Side-chain substitutions in a minibinder for a copper transport repressor

The target, a bacterial copper transport repressor of the CopY/TcrY family: MVERKIQVSNSELDVLKFIWRYEPVTCGLITHGMQERNSWHPSTTKTLIRRLLDKNVITFNTSKNQRYYTSLIKKQEFLETEIQRLLSGMDEGWISEVSYYLNGLVKRSDTEEFNDFKI

The starting minibinder, 66 residues long: SKEFKKKQKALLVKLVLIKWELEDAIEDGASEEKIKEIERKFNETLREAKELMKEYIKEEKEKRNQ

The two are predicted to dock like this:
């Protein structure tokens, strides 16, 4: 449970999603994965890992002279917090803001059903 | 109502989780059958969310009509 506000950028979220999927995971595997998925240079990914560490979103343990990264925040808890924040800032107009958020998570060909949700 | 917002939050969280499951399956090279199963699950959950929203809008209009 996180007691302070934790803001994770979209780029940081991509790194965090990789960690959630493969944790515990080395820096090398994270940089390789982000290079293949997002075409990011390893230095970009390392900067994002450091930011997540500084925010206490992830941590690491050392084994056999390698750092293995894990998340301090569960995927379910993160999403519940983000969705709650979106919903708390809204009234009857919130549908279009929720639609924009969800469209960022869904491919365009799948969004025809999502656009109907926007009503 | 607070009950509606709880149901809405749960469905939206579920939709994101299913979308991420789909992304993982595609990255893993999952079979077309597995991918269609995940897409079906997404569409069913999306339908539930649409129905919940239609109910909410209908109830709010009825309140305003007195």
């Amino acid at each position: 449970m996180v007691e302070r506000k934790i803001q994770v950028s979209n780029s940081e979220l991509d790194v965090l999603k990789f960690i959630w999927r493969y944790e515990p995971v080395t820096c090398g595997l994270i940089t390789h994965g982000m290079q293949e998925r997002n075409s990011w240079h390893p230095s970009t990914t390392k900067t994002l890992i450091r930011r997540l560490l500084d925010k206490n979103v992830i941590t690491f343990n050392t084994s056999k002279n390698q750092r293995y990264y894990t998340s301090l925040i569960k995927k379910q808890e993160f999403l519940e917090t983000e969705i709650q924040r979106l919903l708390s800032g809204m009234d009857e107009g919130w549908i279009s803001e929720v639609s924009y958020y969800l469209n960022g998570l869904v491919k365009r060909s799948d969004t025809e059903e999502f656009n109907d949700f926007k009503i | 109502s607070k009950e509606f917002k709880k149901k809405q939050k749960a469905l939206l969280v579920k939709l994101v989780l299913i979308k991420w499951e789909l992304e993982d399956a595609i990255e893993d090279g999952a079979s077309e059958e597995k991918i269609k199963e995940i897409e079906r699950k997404f569409n069913e959950t999306l339908r539930e969310a649409k129905e919940l929203m239609k109910e909410y809008i209908k109830e709010e209009k009825e309140k305003r009509n007195q």

The site was a largely helical surface with two kinds of chemistry. Target L79, I83, L87, W94, I95, V98, L102 and L105 formed a hydrophobic stretch, while target K17, R21 and R37 offered positive charge. The binder's first helix made most of the contacts, meeting the hydrophobic stretch with residues such as L12, V13 and V16 and the basic region with E23, D24, E27 and D28. Its second helix added contacts around target W94, I95, F114 and F117.

All the structures and binding effects described here were computed, and none was measured. Each design made one substitution in the reference, meaning the best design up to that point, and was compared with it.

1. D28R had a negative predicted effect. Binder D28, late in the first helix, had formed a salt bridge with target R21. With arginine there, the complex could not be modelled with confidence, so the new side chain's contacts were unknown. Reversing the charge probably replaced an attraction with a repulsion between two arginines. The starting design remained the reference.

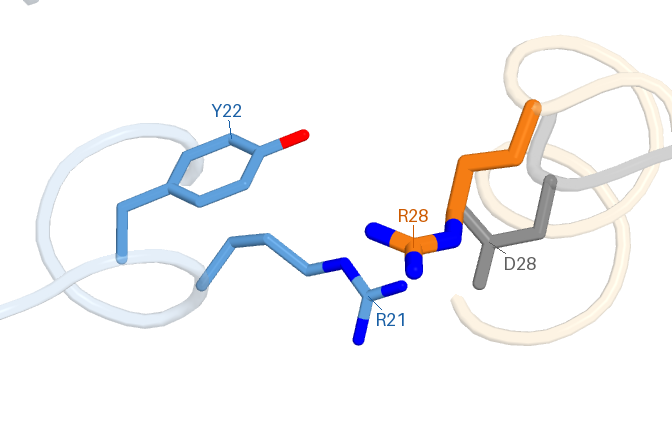
D28R beside target R21 and Y22, with the old side chain in gray, the new one in orange and the target's residues in blue. Dashes in these pictures mark polar contacts in a single prediction; the text counts only contacts that most of the models share.

2. For K5Y, the predicted effect was neutral. Binder K5, near the start of the first helix, had only grazed target L87 and M90, whereas the tyrosine lay against target W94. Two aromatic rings are a reasonable match, but binder F4 and Q8 already touched that tryptophan, and another partner may have had little to add. The substitution was not kept.

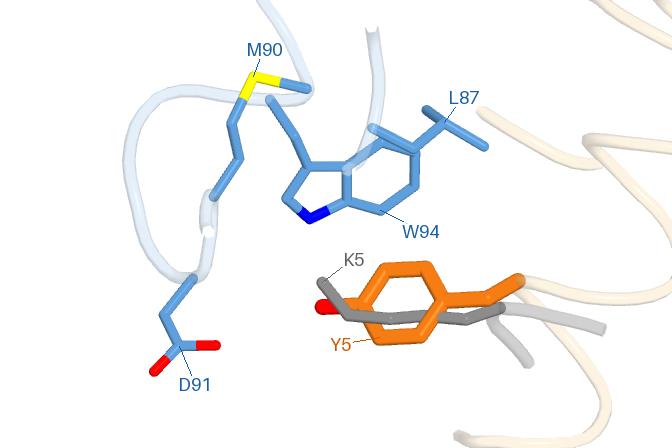
K5Y with target L87, M90, D91 and W94.

3. The predicted effect of E23Q was negative. Binder E23, in the first helix, had made a salt bridge with target K17. The glutamine lost that pairing and merely brushed target V106, K107 and S109, while the binder shifted and its V16 picked up target L102. Glutamine is nearly the same size as glutamate and can still form hydrogen bonds, so the missing charge was the likely cause. E23 stayed.

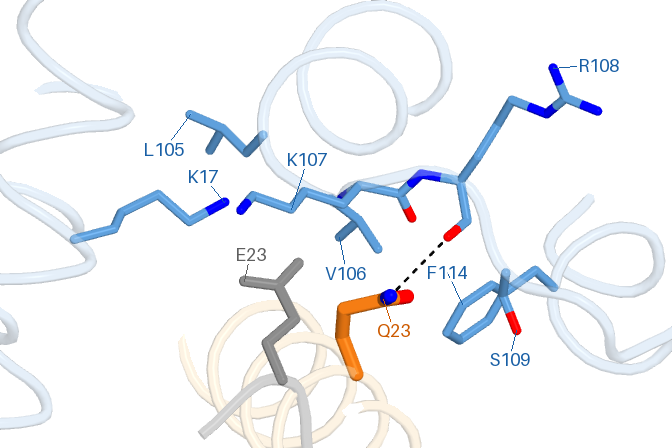
E23Q with target K17, the stretch from L105 to S109, and F114.

4. A49M, in the second helix, was negative in its predicted effect. Neither the alanine nor the methionine kept up a contact with the target. The binder nevertheless moved, separating its F42 from target V106 and its M53 from target W94. One possible reading is that the longer side chain disturbed how the second helix sat, weakening the interface indirectly. The alanine was retained.

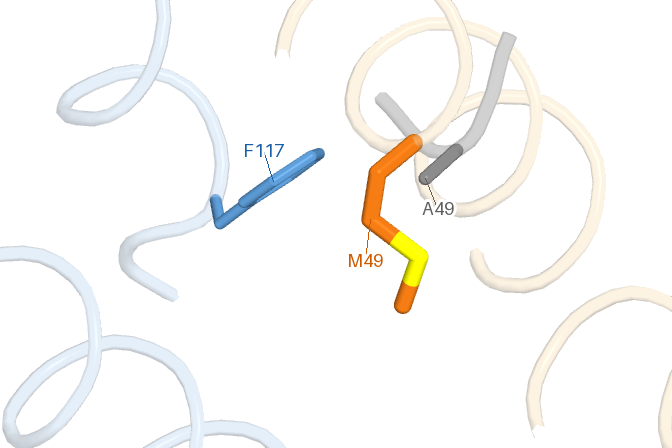
A49M and target F117.

5. With D28P, the predicted effect was strongly negative. The aspartate's salt bridge to target R21 was no longer possible, and no reliable binding arrangement emerged. Proline also lacks the backbone NH that a helix uses for hydrogen bonding, so it may have distorted this end of the first helix. Both replacements at position 28 removed the acid and both scored a loss, which suggested that the pairing with target R21 mattered. D28 was left in place.

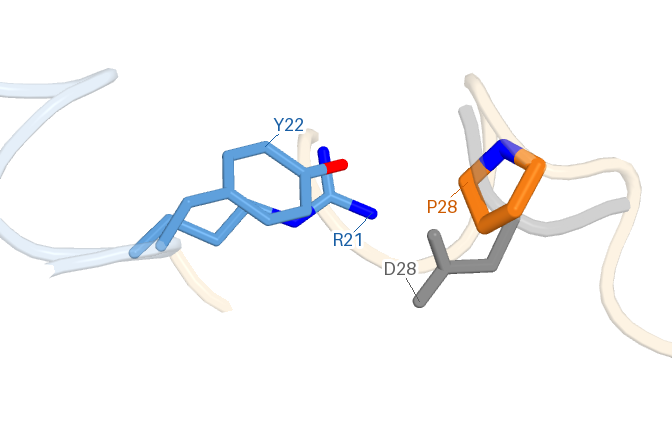
D28P laid onto the reference's pose, with target R21 and Y22.

6. W20E also had a strongly negative predicted effect. Binder W20, in the first helix, had nestled among target L13, K17, K75, L79 and the target's own W20. The glutamate version gave no trustworthy model of the complex. An acid might look suited to a site with two lysines, but lysine has a long hydrocarbon stem, and those stems could join the leucines in holding a broad ring. Glutamate probably offered too little nonpolar surface to fill that space. The tryptophan stayed.

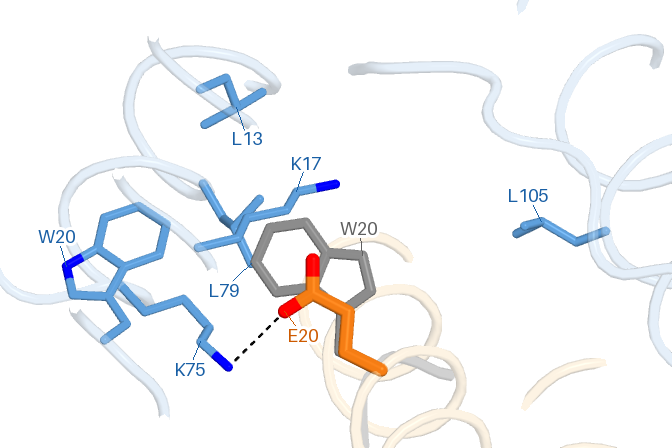
Binder W20E among target L13, K17, W20, K75, L79 and L105.

7. L12E gave a predicted effect that was strongly negative. Binder L12 had reached from the first helix into a patch formed by target I83, V98 and L102. After the substitution, the binder's position on the target was uncertain. Burying a carboxylate among these residues would strip it of water without supplying a countercharge, a likely reason for so large a loss. The reference was still the starting design.

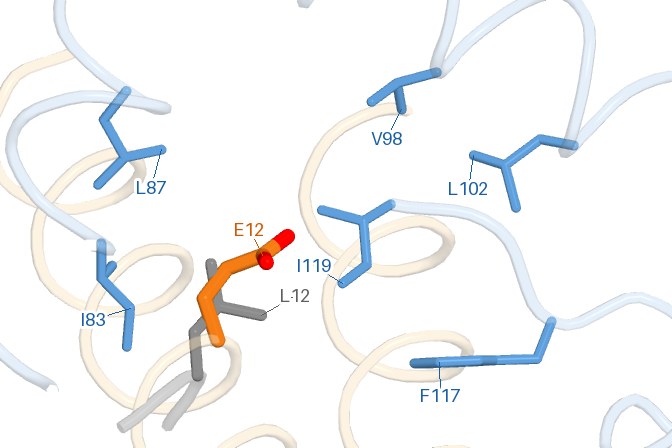
L12E with target I83, L87, V98, L102, F117 and I119.

8. For E27F, the predicted effect was positive. Binder E27, late in the first helix, had rested against target R37 and formed a salt bridge with it. The phenylalanine lay against both target E36 and R37, the binder shifted, and binder D24 gained a salt bridge to R37. The arginine thus still had an acidic partner and now had a ring beside it too. Aromatic faces pair well with arginine, and removing a negative charge near target E36 may also have helped. E27F was carried forward in the new reference.

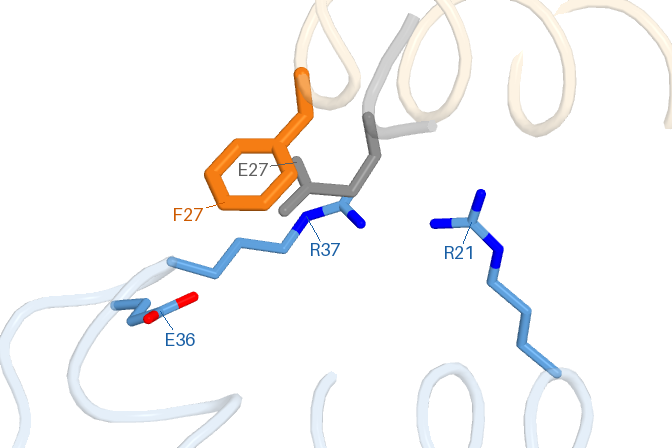
E27F with target R21, E36 and R37.

9. The predicted effect of V13L was strongly negative. Binder V13, in the first helix, had fitted against target L79, E80 and I83, and the leucine variant could not be placed with any confidence. Leucine is just as nonpolar, but it is a carbon larger and branches farther from the backbone. The result suggested a tight space in which the extra reach held the helix away from the target. Valine was kept.

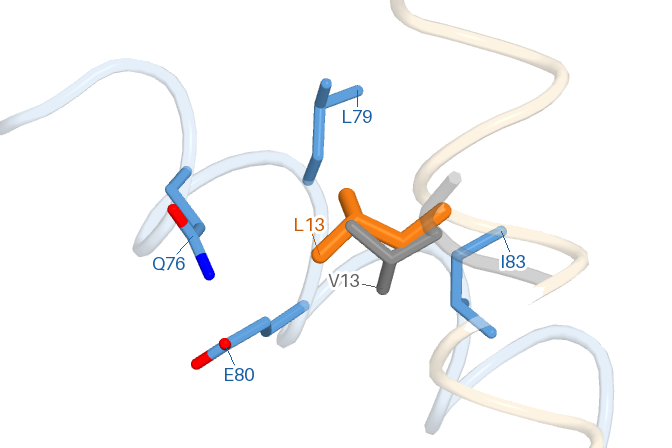
V13L with target Q76, L79, E80 and I83.

10. F27W had a negative predicted effect. The tryptophan touched target E36 and R37, just as the phenylalanine had. However, the binder shifted, and farther back along the first helix its L15 lost target L102 and its K19 no longer lay against target L105. The larger ring may have been accommodated at the expense of the fit elsewhere, though the local contacts did not distinguish the two residues. F27 remained.

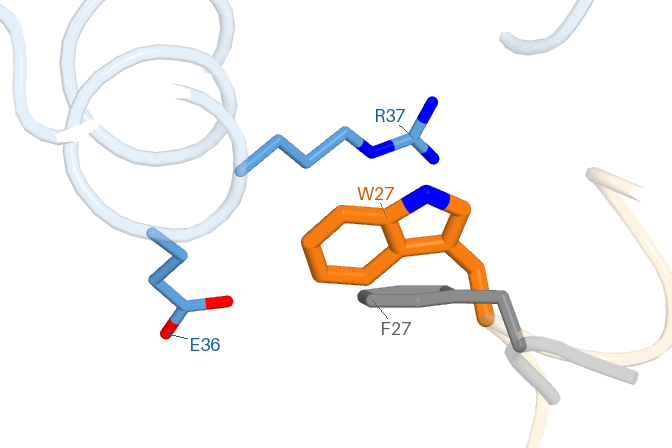
F27W with target E36 and R37.

11. E39V came out neutral in its predicted effect. Position 39, in the second helix, had no lasting contact with the target as either glutamate or valine. The binder did move: its K19 and L22 gained target F114 and its M53 gained target V98, while the L15 contact with target L102 and the K19 packing against target L105 disappeared. These gains and losses may have cancelled. The reference did not change.

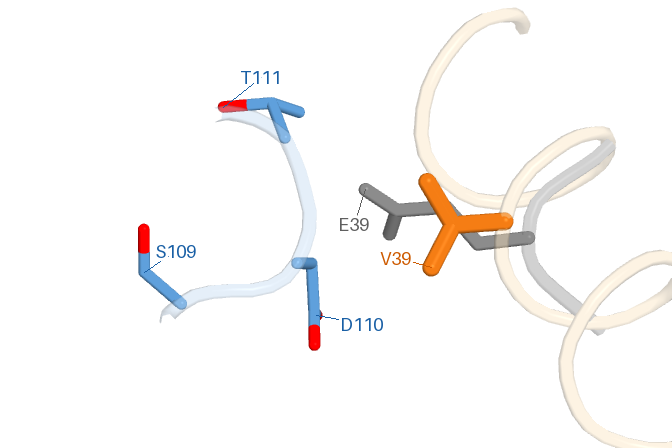
E39V with target S109, D110 and T111.

12. With F27Q, the predicted effect was negative. The glutamine still lay against target R37 but did not keep the phenylalanine's contact with target E36. The binder shifted, and again its L15 and K19 lost their packing against target L102 and L105. A flexible polar side chain probably covered this spot less well than a flat ring. Because glutamine is also uncharged, simply removing the original acid seemed insufficient to match phenylalanine, which was retained.

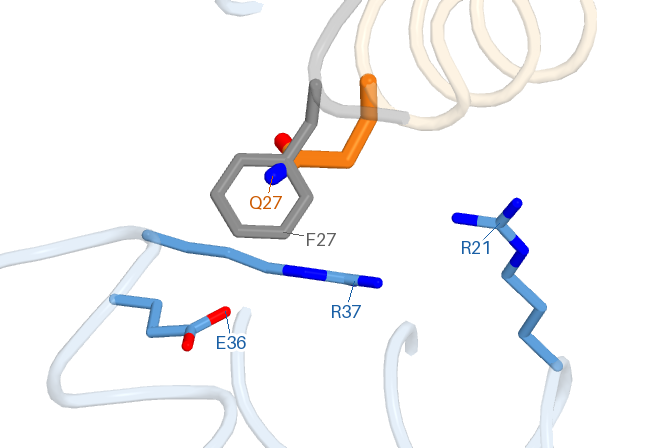
F27Q with target R21, E36 and R37.

13. E23R was negative in its predicted effect. The salt bridge from binder E23 to target K17 vanished, and the arginine found no consistent partner. The binder moved and registered contacts from its L12 to target L102 and from its Y56 to target I95, but these did not make up the difference. A neutral and a positive replacement had now both fallen short, supporting the inference that target K17 favored an acid opposite it. E23 was kept.

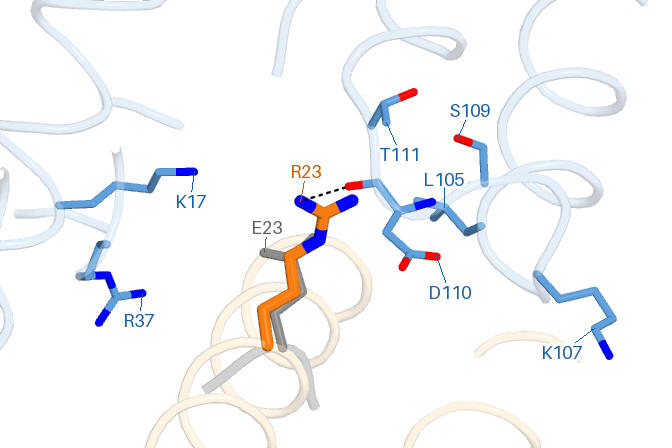
E23R with target K17, R37, L105, K107, S109, D110 and T111.

14. The predicted effect of Y56Q was neutral. Binder Y56, in the second helix, had made no persistent contact with the target. The glutamine settled against target I95, and binder M53 gained target V98. A polar side chain resting on an isoleucine may contribute little, although the contacts alone did not explain why the additions brought no benefit. The substitution was not carried forward.

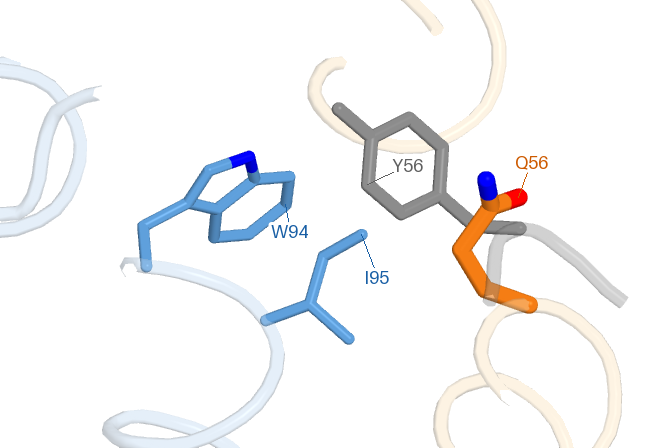
Y56Q with target W94 and I95.

15. For F27V, the predicted effect was strongly negative. Where phenylalanine had spanned target E36 and R37, valine only skimmed R37, and a new contact between binder K50 and target F117 did not compensate. Valine was probably too short to cover the site, and its branching next to the backbone is less favorable in a helix. Being hydrophobic was evidently not enough here, and F27 stayed.

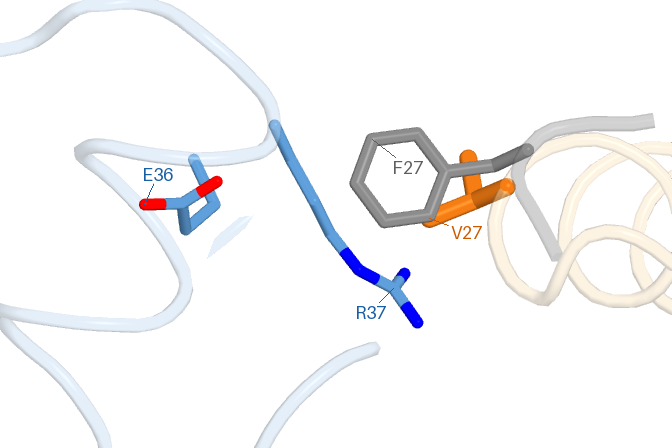
F27V with target E36 and R37.

16. V16T had a strongly positive predicted effect. Binder V16, in the middle of the first helix, had rested against target L79. Threonine kept that contact and added a hydrogen bond to target Y101. It has nearly the shape of valine, with a hydroxyl in place of one methyl, so it probably supplied a polar partner for the tyrosine without crowding the site. Elsewhere, binder K5 came to lie against target L87 and W94 and hydrogen-bonded to the L87 backbone, while binder Q8 lost target W94 and binder L15 lost target L102. These rearrangements may have shared in the result. V16T was carried forward.

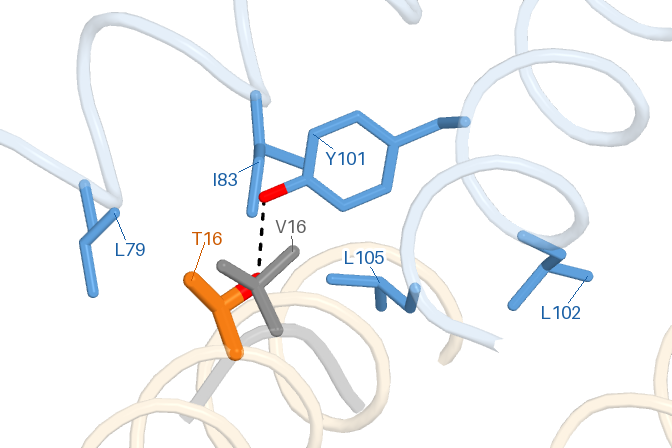
V16T with target L79, I83, Y101, L102 and L105.

The best design overall was V16T/E27F. It was predicted to be far better than the starting design, and its interface was modelled with confidence.

Its sequence: SKEFKKKQKALLVKLTLIKWELEDAIFDGASEEKIKEIERKFNETLREAKELMKEYIKEEKEKRNQ

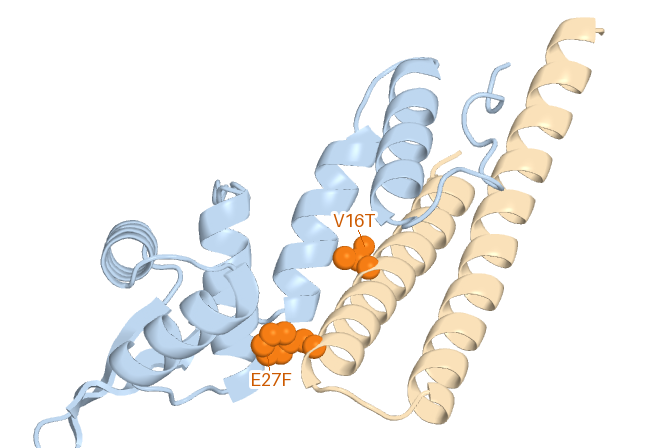
The whole final complex, with the target in pale blue, the binder in pale orange and the side chains that differ from the start as orange spheres.

For this target, the predictions favored a first helix that fitted the hydrophobic stretch closely: leucine at binder position 12, a compact valine at 13 and a broad tryptophan at 20. At 16 they favored threonine, which combined packing against target L79 with a hydrogen bond to target Y101. Facing the basic region, they favored acids at 23 and 28 for target K17 and R21. Binder D24, never itself varied, paired with target R21 and R37 in the final model. Position 27 did best with phenylalanine across target E36 and R37, ahead of glutamate, glutamine, tryptophan and especially valine.

The second helix added modelled contacts around target W94, I95, F117 and I119, but none of the substitutions tried in that helix helped. The predictions argued against acids at binder positions 12 and 20, leucine at 13, methionine at 49, and giving up the negative charge at 23 or 28, above all for proline at 28.